The target is an insertion element IS402-like domain-containing protein from Candidatus Roizmanbacteria.

Target sequence: MYDITKLVSKKVFEKLIKLLPTPKQQRRGRKRIGKKALLNGILQVLVNGVVWRKVTYCGCGYASCWRYFQELQRRGKLKLI

Starting nanobody, numbered sequentially along the chain: EVQLVESGGGLVQAGDSLRLSCTASGRTLSILYRAWFRQAPGKEREFVSVINWFVGRTDYADSVRGRFSISADSAKNTVYLQMNSLKPEDTAVYYCAVALAGRGSNRRRPEDYHHWGQGTQVTVSS

Co-folded model of the target and the binder:
């Protein structure tokens, strides 16, 4: 997984994991992608300014990170970051 | 869409200070970078300063580093440029610009910014 300490402190990362909502389940019976992987990818975009397609080594596909970001935007949760 | 309104420009003497404001409205939640550019007569638009809206990291052109300071008020959806120790060569139209998250960026290139304000004139006399 991309080294999160290049983006935020470990303490901040664990705090965000606790504060952010559980990702919506996309299909019945499908395994939910964990918040750690989704937040890793989102932080690459927010801290380093990369395009979504260039998000790498976050533990999931960039599209999942993009969808979770859009979910957080719709829920008004981006301010927690 | 995003609308940007700059204010705070004016005529001042060398050594004076000014504070510019840029308030964003509309679909602002995806804005990652908020920046100031300036354009003097007969010159190309040049980078002045940028702030990462989510993490607060800043950058400055060498010509203004130590004299200008960019800051944010998230409650007011407003970015500020505090300009101290102004010089005649700071005379320009100052533009606020924003770049959206996930679209890539050279944070210093005007071409990487997606929405622009109308500009505010700053004139510094000797």
């Amino acid at each position: 997984m991309y080294d999160i300490t290049k983006l935020v402190s470990k303490k901040v990362f664990e705090k965000l994991i606790k504060l952010l909502p559980t990702p919506k389940q996309q299909r019945r019976g499908r395994k939910r992608i964990g918040k750690k992987a989704l937040l890793n990818g989102i932080l690459q975009v927010l801290v380093n300014g990369v395009v979504w397609r260039k998000v790498t080594y976050c533990g999931c596909g960039y599209a999942s990170c993009w969808r979770y970001f859009q979910e957080l935007q719709r829920r008004g949760k981006l301010k927690l970051i | 869409e995003v609308q940007l309104v700059e204010s705070g420009g004016g005529l001042v003497q060398a050594g004076d200070s000014l504070r510019l404001s840029c308030t964003a409205s509309g679909r602002t939640l995806s804005i990652l970078y908020r920046a100031w550019f300036r354009q003097a007569p007969g010159k190309e638009r040049e980078f002045v300063s940028v702030i990462n809206w989510f993490v607060g990291r800043t950058d400055y052109a060498d010509s203004v580093r130590g004299r200008f300071s960019i800051s944010a008020d998230s409650a007011k959806n407003t970015v500020y440029l505090q300009m101290n120790s102004l010089k005649p060569e700071d005379t320009a139209v100052y533009y606020c610009a924003v770049a959206l998250a996930g679209r890539g960026s050279n944070r210093r290139r005007p071409e990487d910014y997606h929405h622009w304000g109308q500009g505010t004139q700053v004139t510094v006399s000797s």

All structures here are predicted, and the binding outcomes are computed from them rather than measured.

Problem: What do L32->V in the nanobody's CDR1 loop and G102->L in its CDR3 do to the starting design?

Solution: They bring a large predicted loss, so the starting design remains the baseline, the best design so far. There, L32 rests against target L46, and G102 makes a backbone-to-backbone hydrogen bond with target W52. The variant has no reliable modelled placement. A side chain at 102 may crowd that close backbone approach, but either replacement could be responsible.

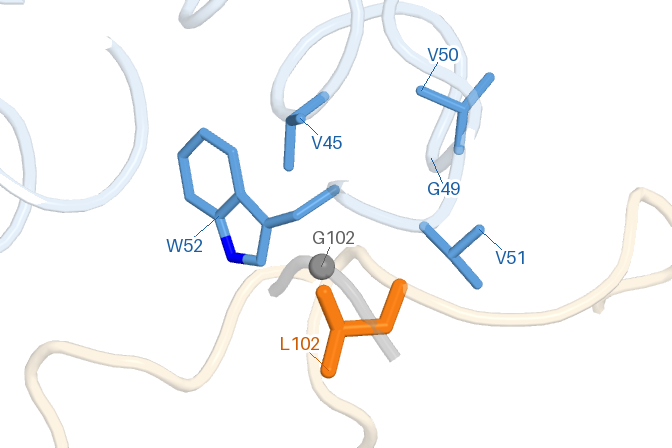
G102->L, laid onto the baseline's pose near target V45, V51 and W52, with the old side chain gray, the new one orange and target residues blue. Only one of the repeated predictions is pictured each time, with dashes for its possible hydrogen bonds; only those that persist from model to model count as bonds in the text.

Problem: How does the nanobody fare with L29->N in CDR1 and F54->W in CDR2?

Solution: The pair is predicted to be tolerated, with no real gain, and is not kept. N29 lies against target Q73 as leucine does. W54 retains phenylalanine's contacts with target L46 and L78 and also reaches I81, suggesting that this hydrophobic patch has room for a larger ring.

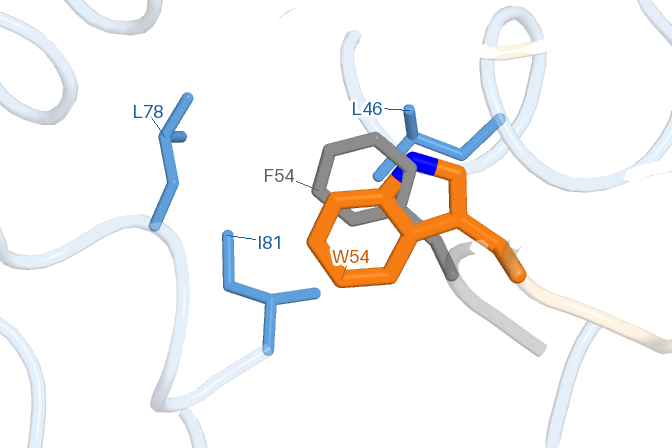
F54->W beside target L46, L78 and I81.

Problem: What follows from G102->K and G104->A, both in CDR3?

Solution: The variant is predicted to bind far more weakly and is discarded. In the baseline, G102 bonds to the backbone of target W52, while G104 only grazes target G49 and V51. No dependable binding arrangement emerges. Losing G102 is common to this variant and the first, which raises suspicion without isolating it.

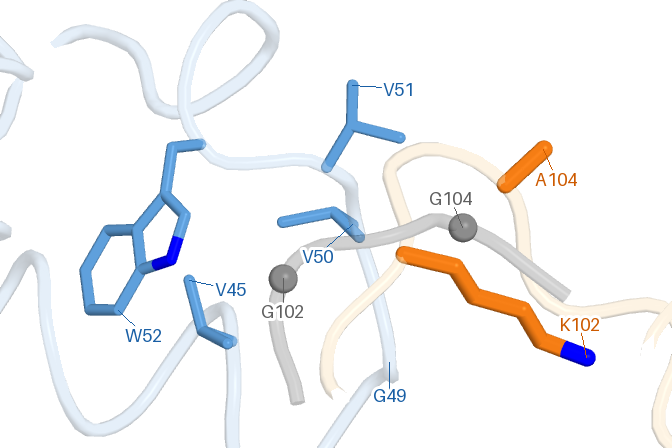
G102->K and G104->A, laid onto the baseline's pose near target G49, V51 and W52.

Problem: What happens with V55->M in CDR2 and A101->G in CDR3?

Solution: This is predicted to weaken binding greatly, and the baseline stands. V55 originally brushes target V47, and A101 sits against target F69; the variant's position is uncertain. Glycine removes the methyl group and loosens the backbone, which could unsettle CDR3, though the longer methionine may also matter.

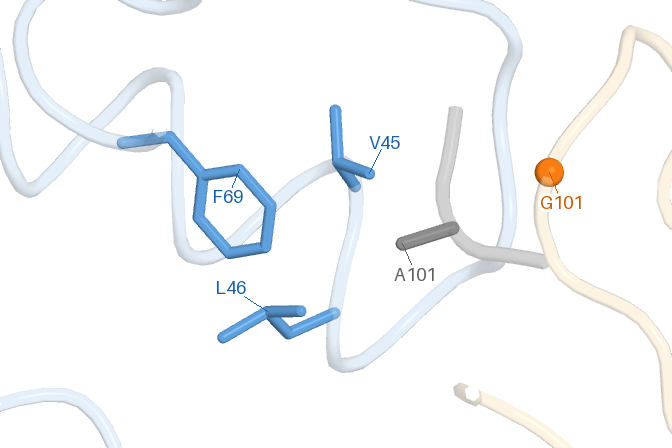
A101->G, laid onto the baseline's pose near target V45, L46 and F69.

Problem: How do V55->D in CDR2 and R103->L in CDR3 affect binding?

Solution: They are predicted to be very damaging and are dropped. The original residues only skim the target, V55 at V47 and R103 at V51, yet the variant cannot be placed with confidence. A charge beside nonpolar target V47 may be costly, but such light contacts explain little.

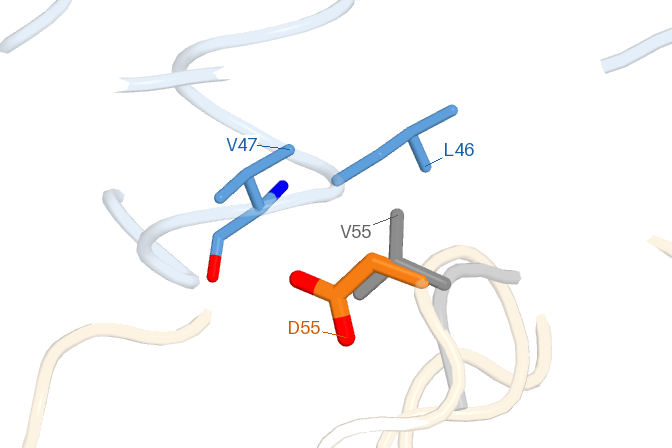
V55->D, laid onto the baseline's pose near target L46 and V47.

Problem: What comes of combining L32->D in CDR1 with G102->L in CDR3?

Solution: A large loss is predicted, leaving the baseline in place. Without a trustworthy model of the complex, neither L32's contact with target L46 nor G102's bond to target W52 can be followed. Aspartate is a poor chemical match for a leucine surface, although G102->L could account for the loss by itself.

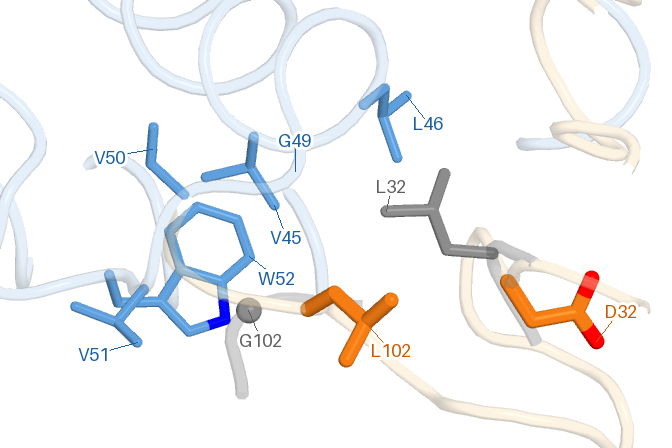
G102->L and L32->D, laid onto the baseline's pose near target L46, V51 and W52.

Problem: What is the effect of L29->I and L32->Q, both in CDR1?

Solution: Predicted binding is essentially unchanged, so neither is adopted. I29 adds target L78 to the existing contact with target Q73. Q32 trades packing on target L46 for hydrogen bonds to the backbone of target V45 and L46, so a neutral polar group seems able to compensate here. Nanobody S30 also settles against target F69, and A101 gains a backbone hydrogen bond to target W52.

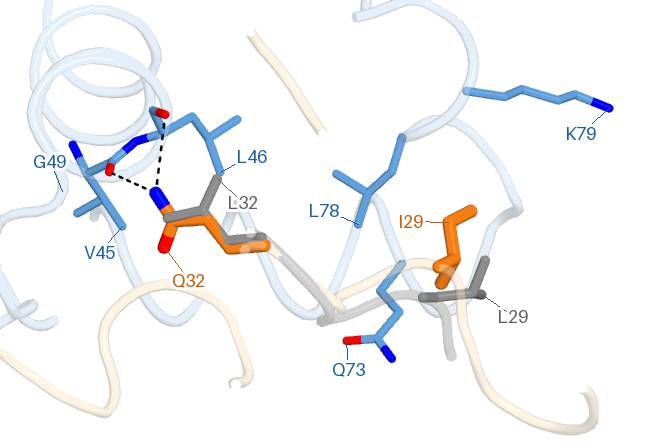
L32->Q and L29->I beside target V45, L46, Q73 and L78.

Problem: How does a variant with S30->N in CDR1 and G104->A in CDR3 compare?

Solution: It is predicted to bind far more tightly and becomes the baseline. Where serine hardly reaches target Q73, the longer N30 lies against both Q73 and F69. A104, like glycine, only grazes target G49 and V51. Nanobody L29 now meets target L78, and A101 gains the backbone bond to target W52. The contacts point toward N30, but alanine might also help by stiffening CDR3.

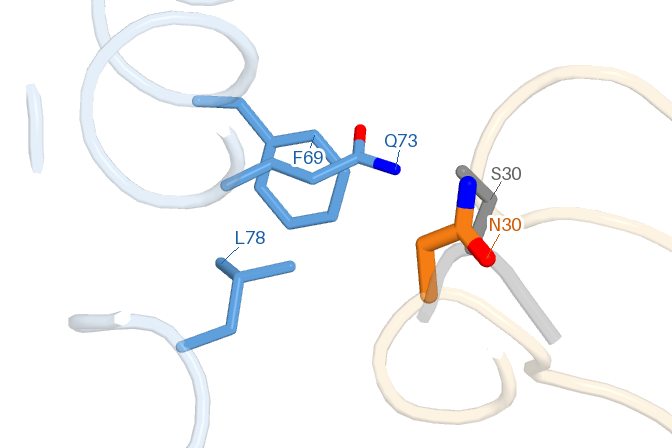
S30->N beside target F69, Q73 and L78.

Problem: What do F54->Y in CDR2 and A104->Y in CDR3 do to this baseline?

Solution: The result is a large predicted loss, and both are rejected. Y54 keeps the contact with target L46 and adds I81, while Y104 brushes target V51 but no longer G49. Nanobody A101 loses its backbone bond to target W52. Bulk at 104 may displace CDR3, or the hydroxyl at 54 may suit its hydrophobic surroundings poorly.

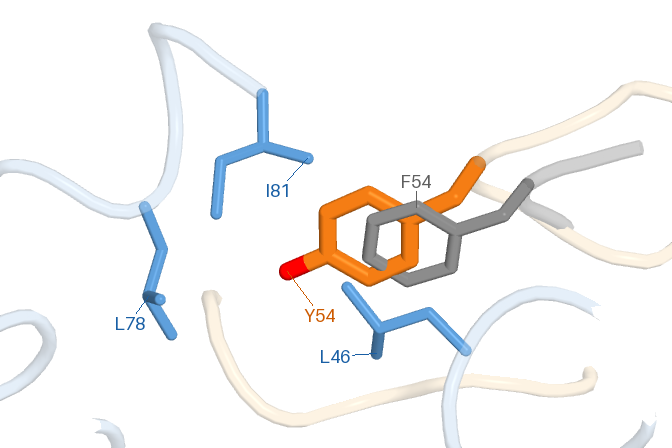
F54->Y beside target L46, L78 and I81.

Problem: What happens when CDR3 takes R103->L and S105->D?

Solution: Together they are predicted to strengthen binding, and both enter the baseline. L103 touches target V51 and W52 as lightly as arginine does. D105 turns serine's glancing contact with target V51 into packing and forms a salt bridge with target K54, while nanobody F54 picks up target L43. Charge pairing is a plausible source of the gain, perhaps helped by removing a positive charge near the lysine.

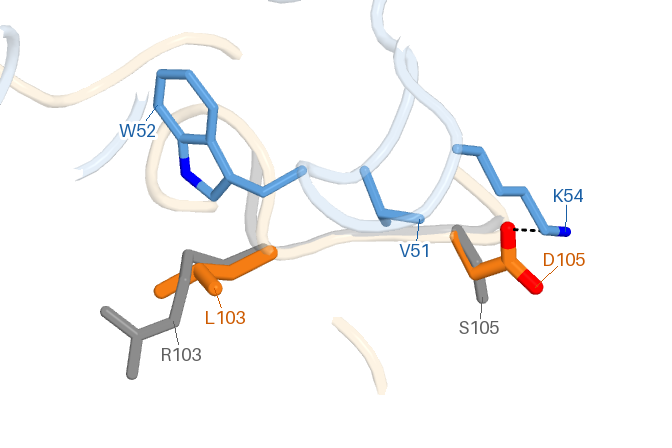
S105->D and R103->L beside target V51, W52 and K54.

Problem: How do A101->M and D105->Y in CDR3 fare?

Solution: They are predicted to be highly damaging, so the baseline holds. M101 keeps alanine's contacts with target W52 and F69 and adds L46. Y105 still lies on target V51 but cannot form the salt bridge. Elsewhere, nanobody N30 loses its packing on target Q73, and F54 loses target L43 and V47, hinting that the extra bulk shifts the nanobody.

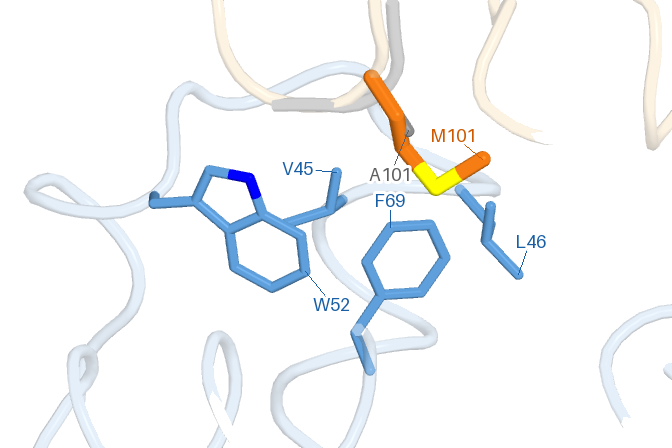
A101->M beside target V45, L46, W52 and F69.

Problem: What results from L32->I in CDR1 with D105->Y in CDR3?

Solution: This variant is predicted to bind more weakly and is set aside. I32 meets target L46 as leucine does. Y105 retains target V51 but gives up the salt bridge to target K54, and nanobody F54 slips away from target L43, V47 and I81. The milder loss suggests that M101 adds a cost of its own in the previous variant.

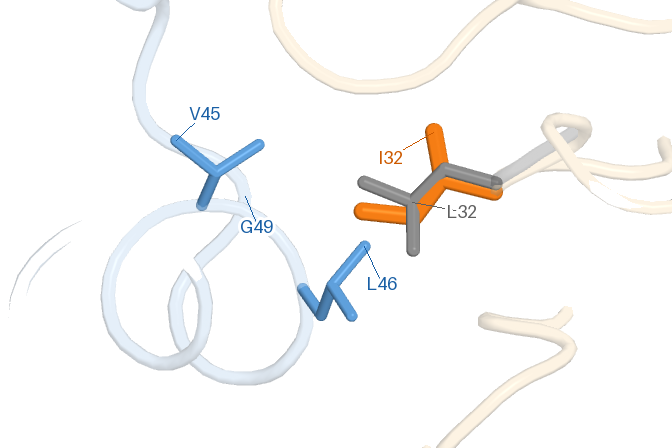
L32->I beside target V45, L46 and G49.

Problem: What is the outcome of F54->I in CDR2 and D105->L in CDR3?

Solution: A large predicted loss keeps the baseline as it is. F54 spans target L43, L46, V47 and I81, whereas I54 reaches only L46. L105 stays against target V51 without the salt bridge. Nanobody Y33 now presses on target G49, which apparently cannot make up for losing both the broad ring and the charge pair.

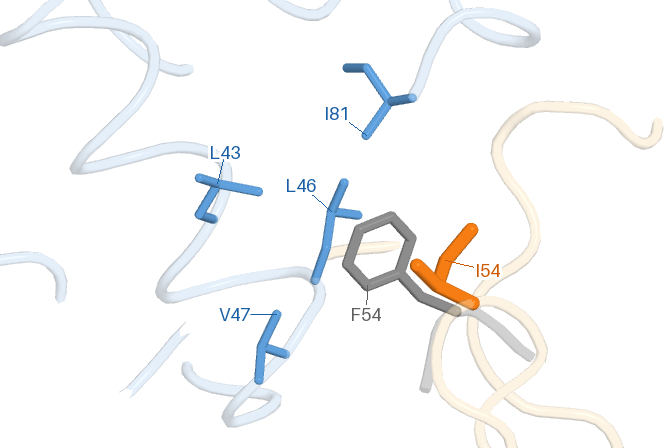
F54->I beside target L43, L46, V47 and I81.

Problem: How does the design respond to A101->H and G102->V in CDR3?

Solution: The pair is predicted to weaken binding sharply and is not retained. In the baseline, both residues hydrogen-bond through their backbones to target W52, and A101 also contacts target F69. The variant finds no convincing placement, possibly because larger side chains keep this stretch from lying close to the target.

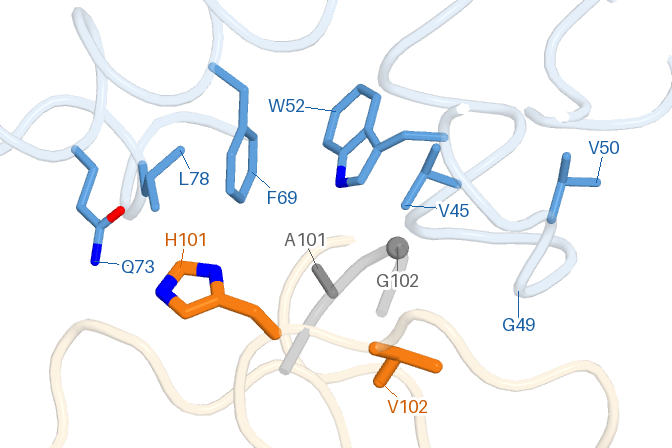
A101->H and G102->V near target V45, W52 and F69.

Problem: What do L32->M in CDR1 and A101->L in CDR3 bring?

Solution: They bring a large predicted loss and are left behind. The modelled placement is too uncertain to show what becomes of L32's contact with target L46, or A101's with target W52 and F69. Both replacements stay hydrophobic, so shape is the likelier problem, though neither is tested alone.

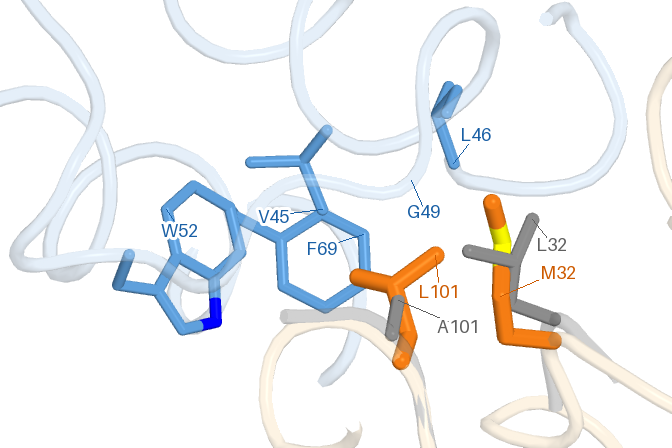
A101->L and L32->M near target L46, W52 and F69.

Problem: What is the effect of L103->Y and R107->P in CDR3?

Solution: They are predicted to be tolerated, with binding about level, and the baseline stays. Leucine only skims target V51 and W52, whereas Y103 rests on W52 and hydrogen-bonds to target W66. Position 107 has no consistent target contact before or after, and nanobody N52 gains a bond to the backbone of target V47. The added contacts leave the lack of gain unexplained.

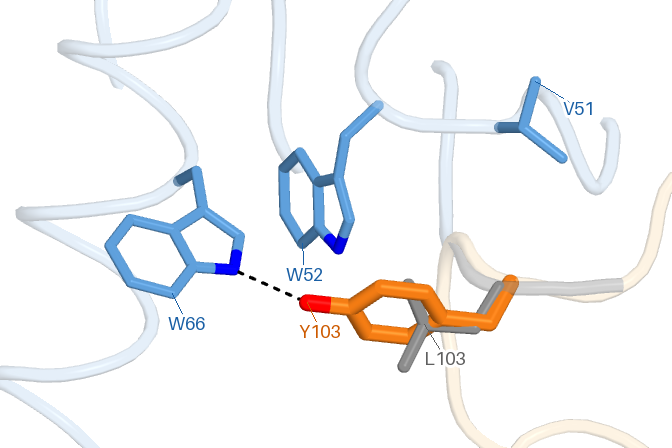
L103->Y beside target V51, W52 and W66.

Problem: How do L32->T in CDR1 and F54->L in CDR2 compare with the baseline?

Solution: The variant is predicted to bind much more weakly and is discarded. The shorter T32 exchanges firm contact with target L46 for a light touch on V45 and L46. L54 keeps target L46 but loses L43, V47 and I81. Although nanobody Y33 moves against target G49, both smaller side chains seem to leave hydrophobic surface uncovered.

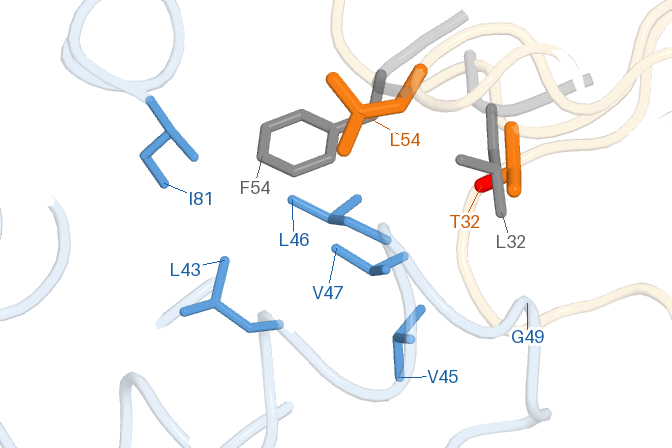
F54->L and L32->T beside target L43, L46, V47 and I81.

Problem: What happens with L29->D and Y33->W, both in CDR1?

Solution: They are predicted to be advantageous and are carried forward. D29 keeps leucine's contact with target L78 and also packs against and hydrogen-bonds to target Q73, whose amide suits a carboxylate. Tyrosine only brushes target N48 and G49, while the wider W33 rests on G49. Nanobody L103 also gains target W66. Either replacement, or both, may supply the gain.

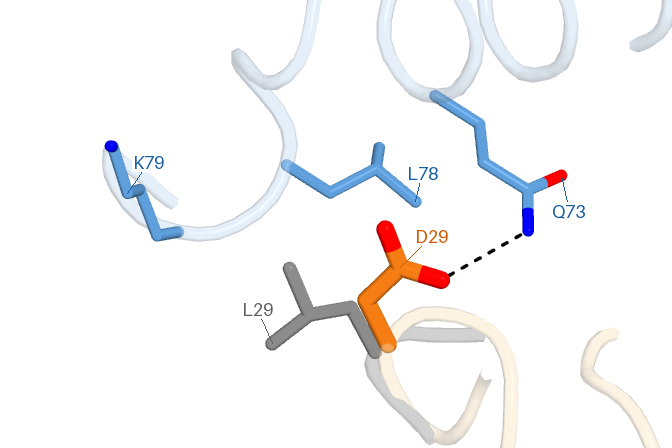
L29->D beside target Q73, L78 and K79.

This variant is the best overall and is predicted to bind far more tightly than the start. It carries L29->D, S30->N, Y33->W, R103->L, G104->A and S105->D.

Final sequence: EVQLVESGGGLVQAGDSLRLSCTASGRTDNILWRAWFRQAPGKEREFVSVINWFVGRTDYADSVRGRFSISADSAKNTVYLQMNSLKPEDTAVYYCAVALAGLADNRRRPEDYHHWGQGTQVTVSS

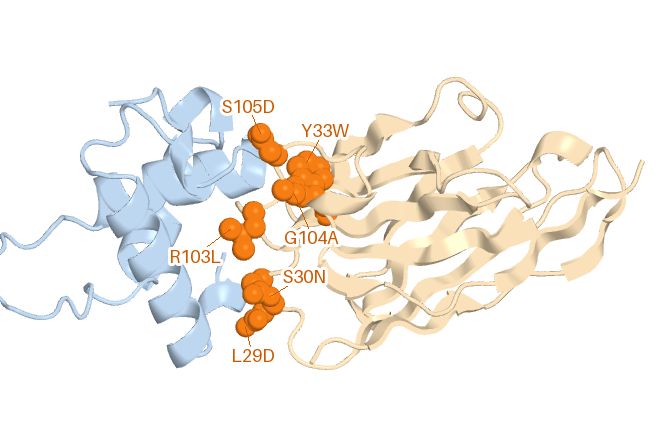
The final complex, with the target pale blue, the nanobody pale orange and side chains that differ from the start as orange spheres.

Because the replacements come in pairs, each position's preference is an inference. The predictions favor a broad, nonpolar ring at nanobody position 54 over target L43, L46, V47 and I81, with leucine at 32 and valine at 55 alongside; W54 and Q32 appear tolerated. Nanobody N52 and R57 hydrogen-bond to the backbone of that same target helix. In CDR3, the predictions favor keeping A101 and G102 for the close backbone approach to target W52, with L103 against target W52 and W66, a small residue at 104, and an acid at 105 facing target K54. In CDR1, they favor polar D29 and N30 near target Q73 and tryptophan at 33 over target G49.

The changes to avoid are those that accompany predicted losses: any tested replacement at 55, 101 or 102, tyrosine or an aliphatic side chain at 54, a β-branched residue, methionine or aspartate at 32, tyrosine at 104, and removal of the charge at 105.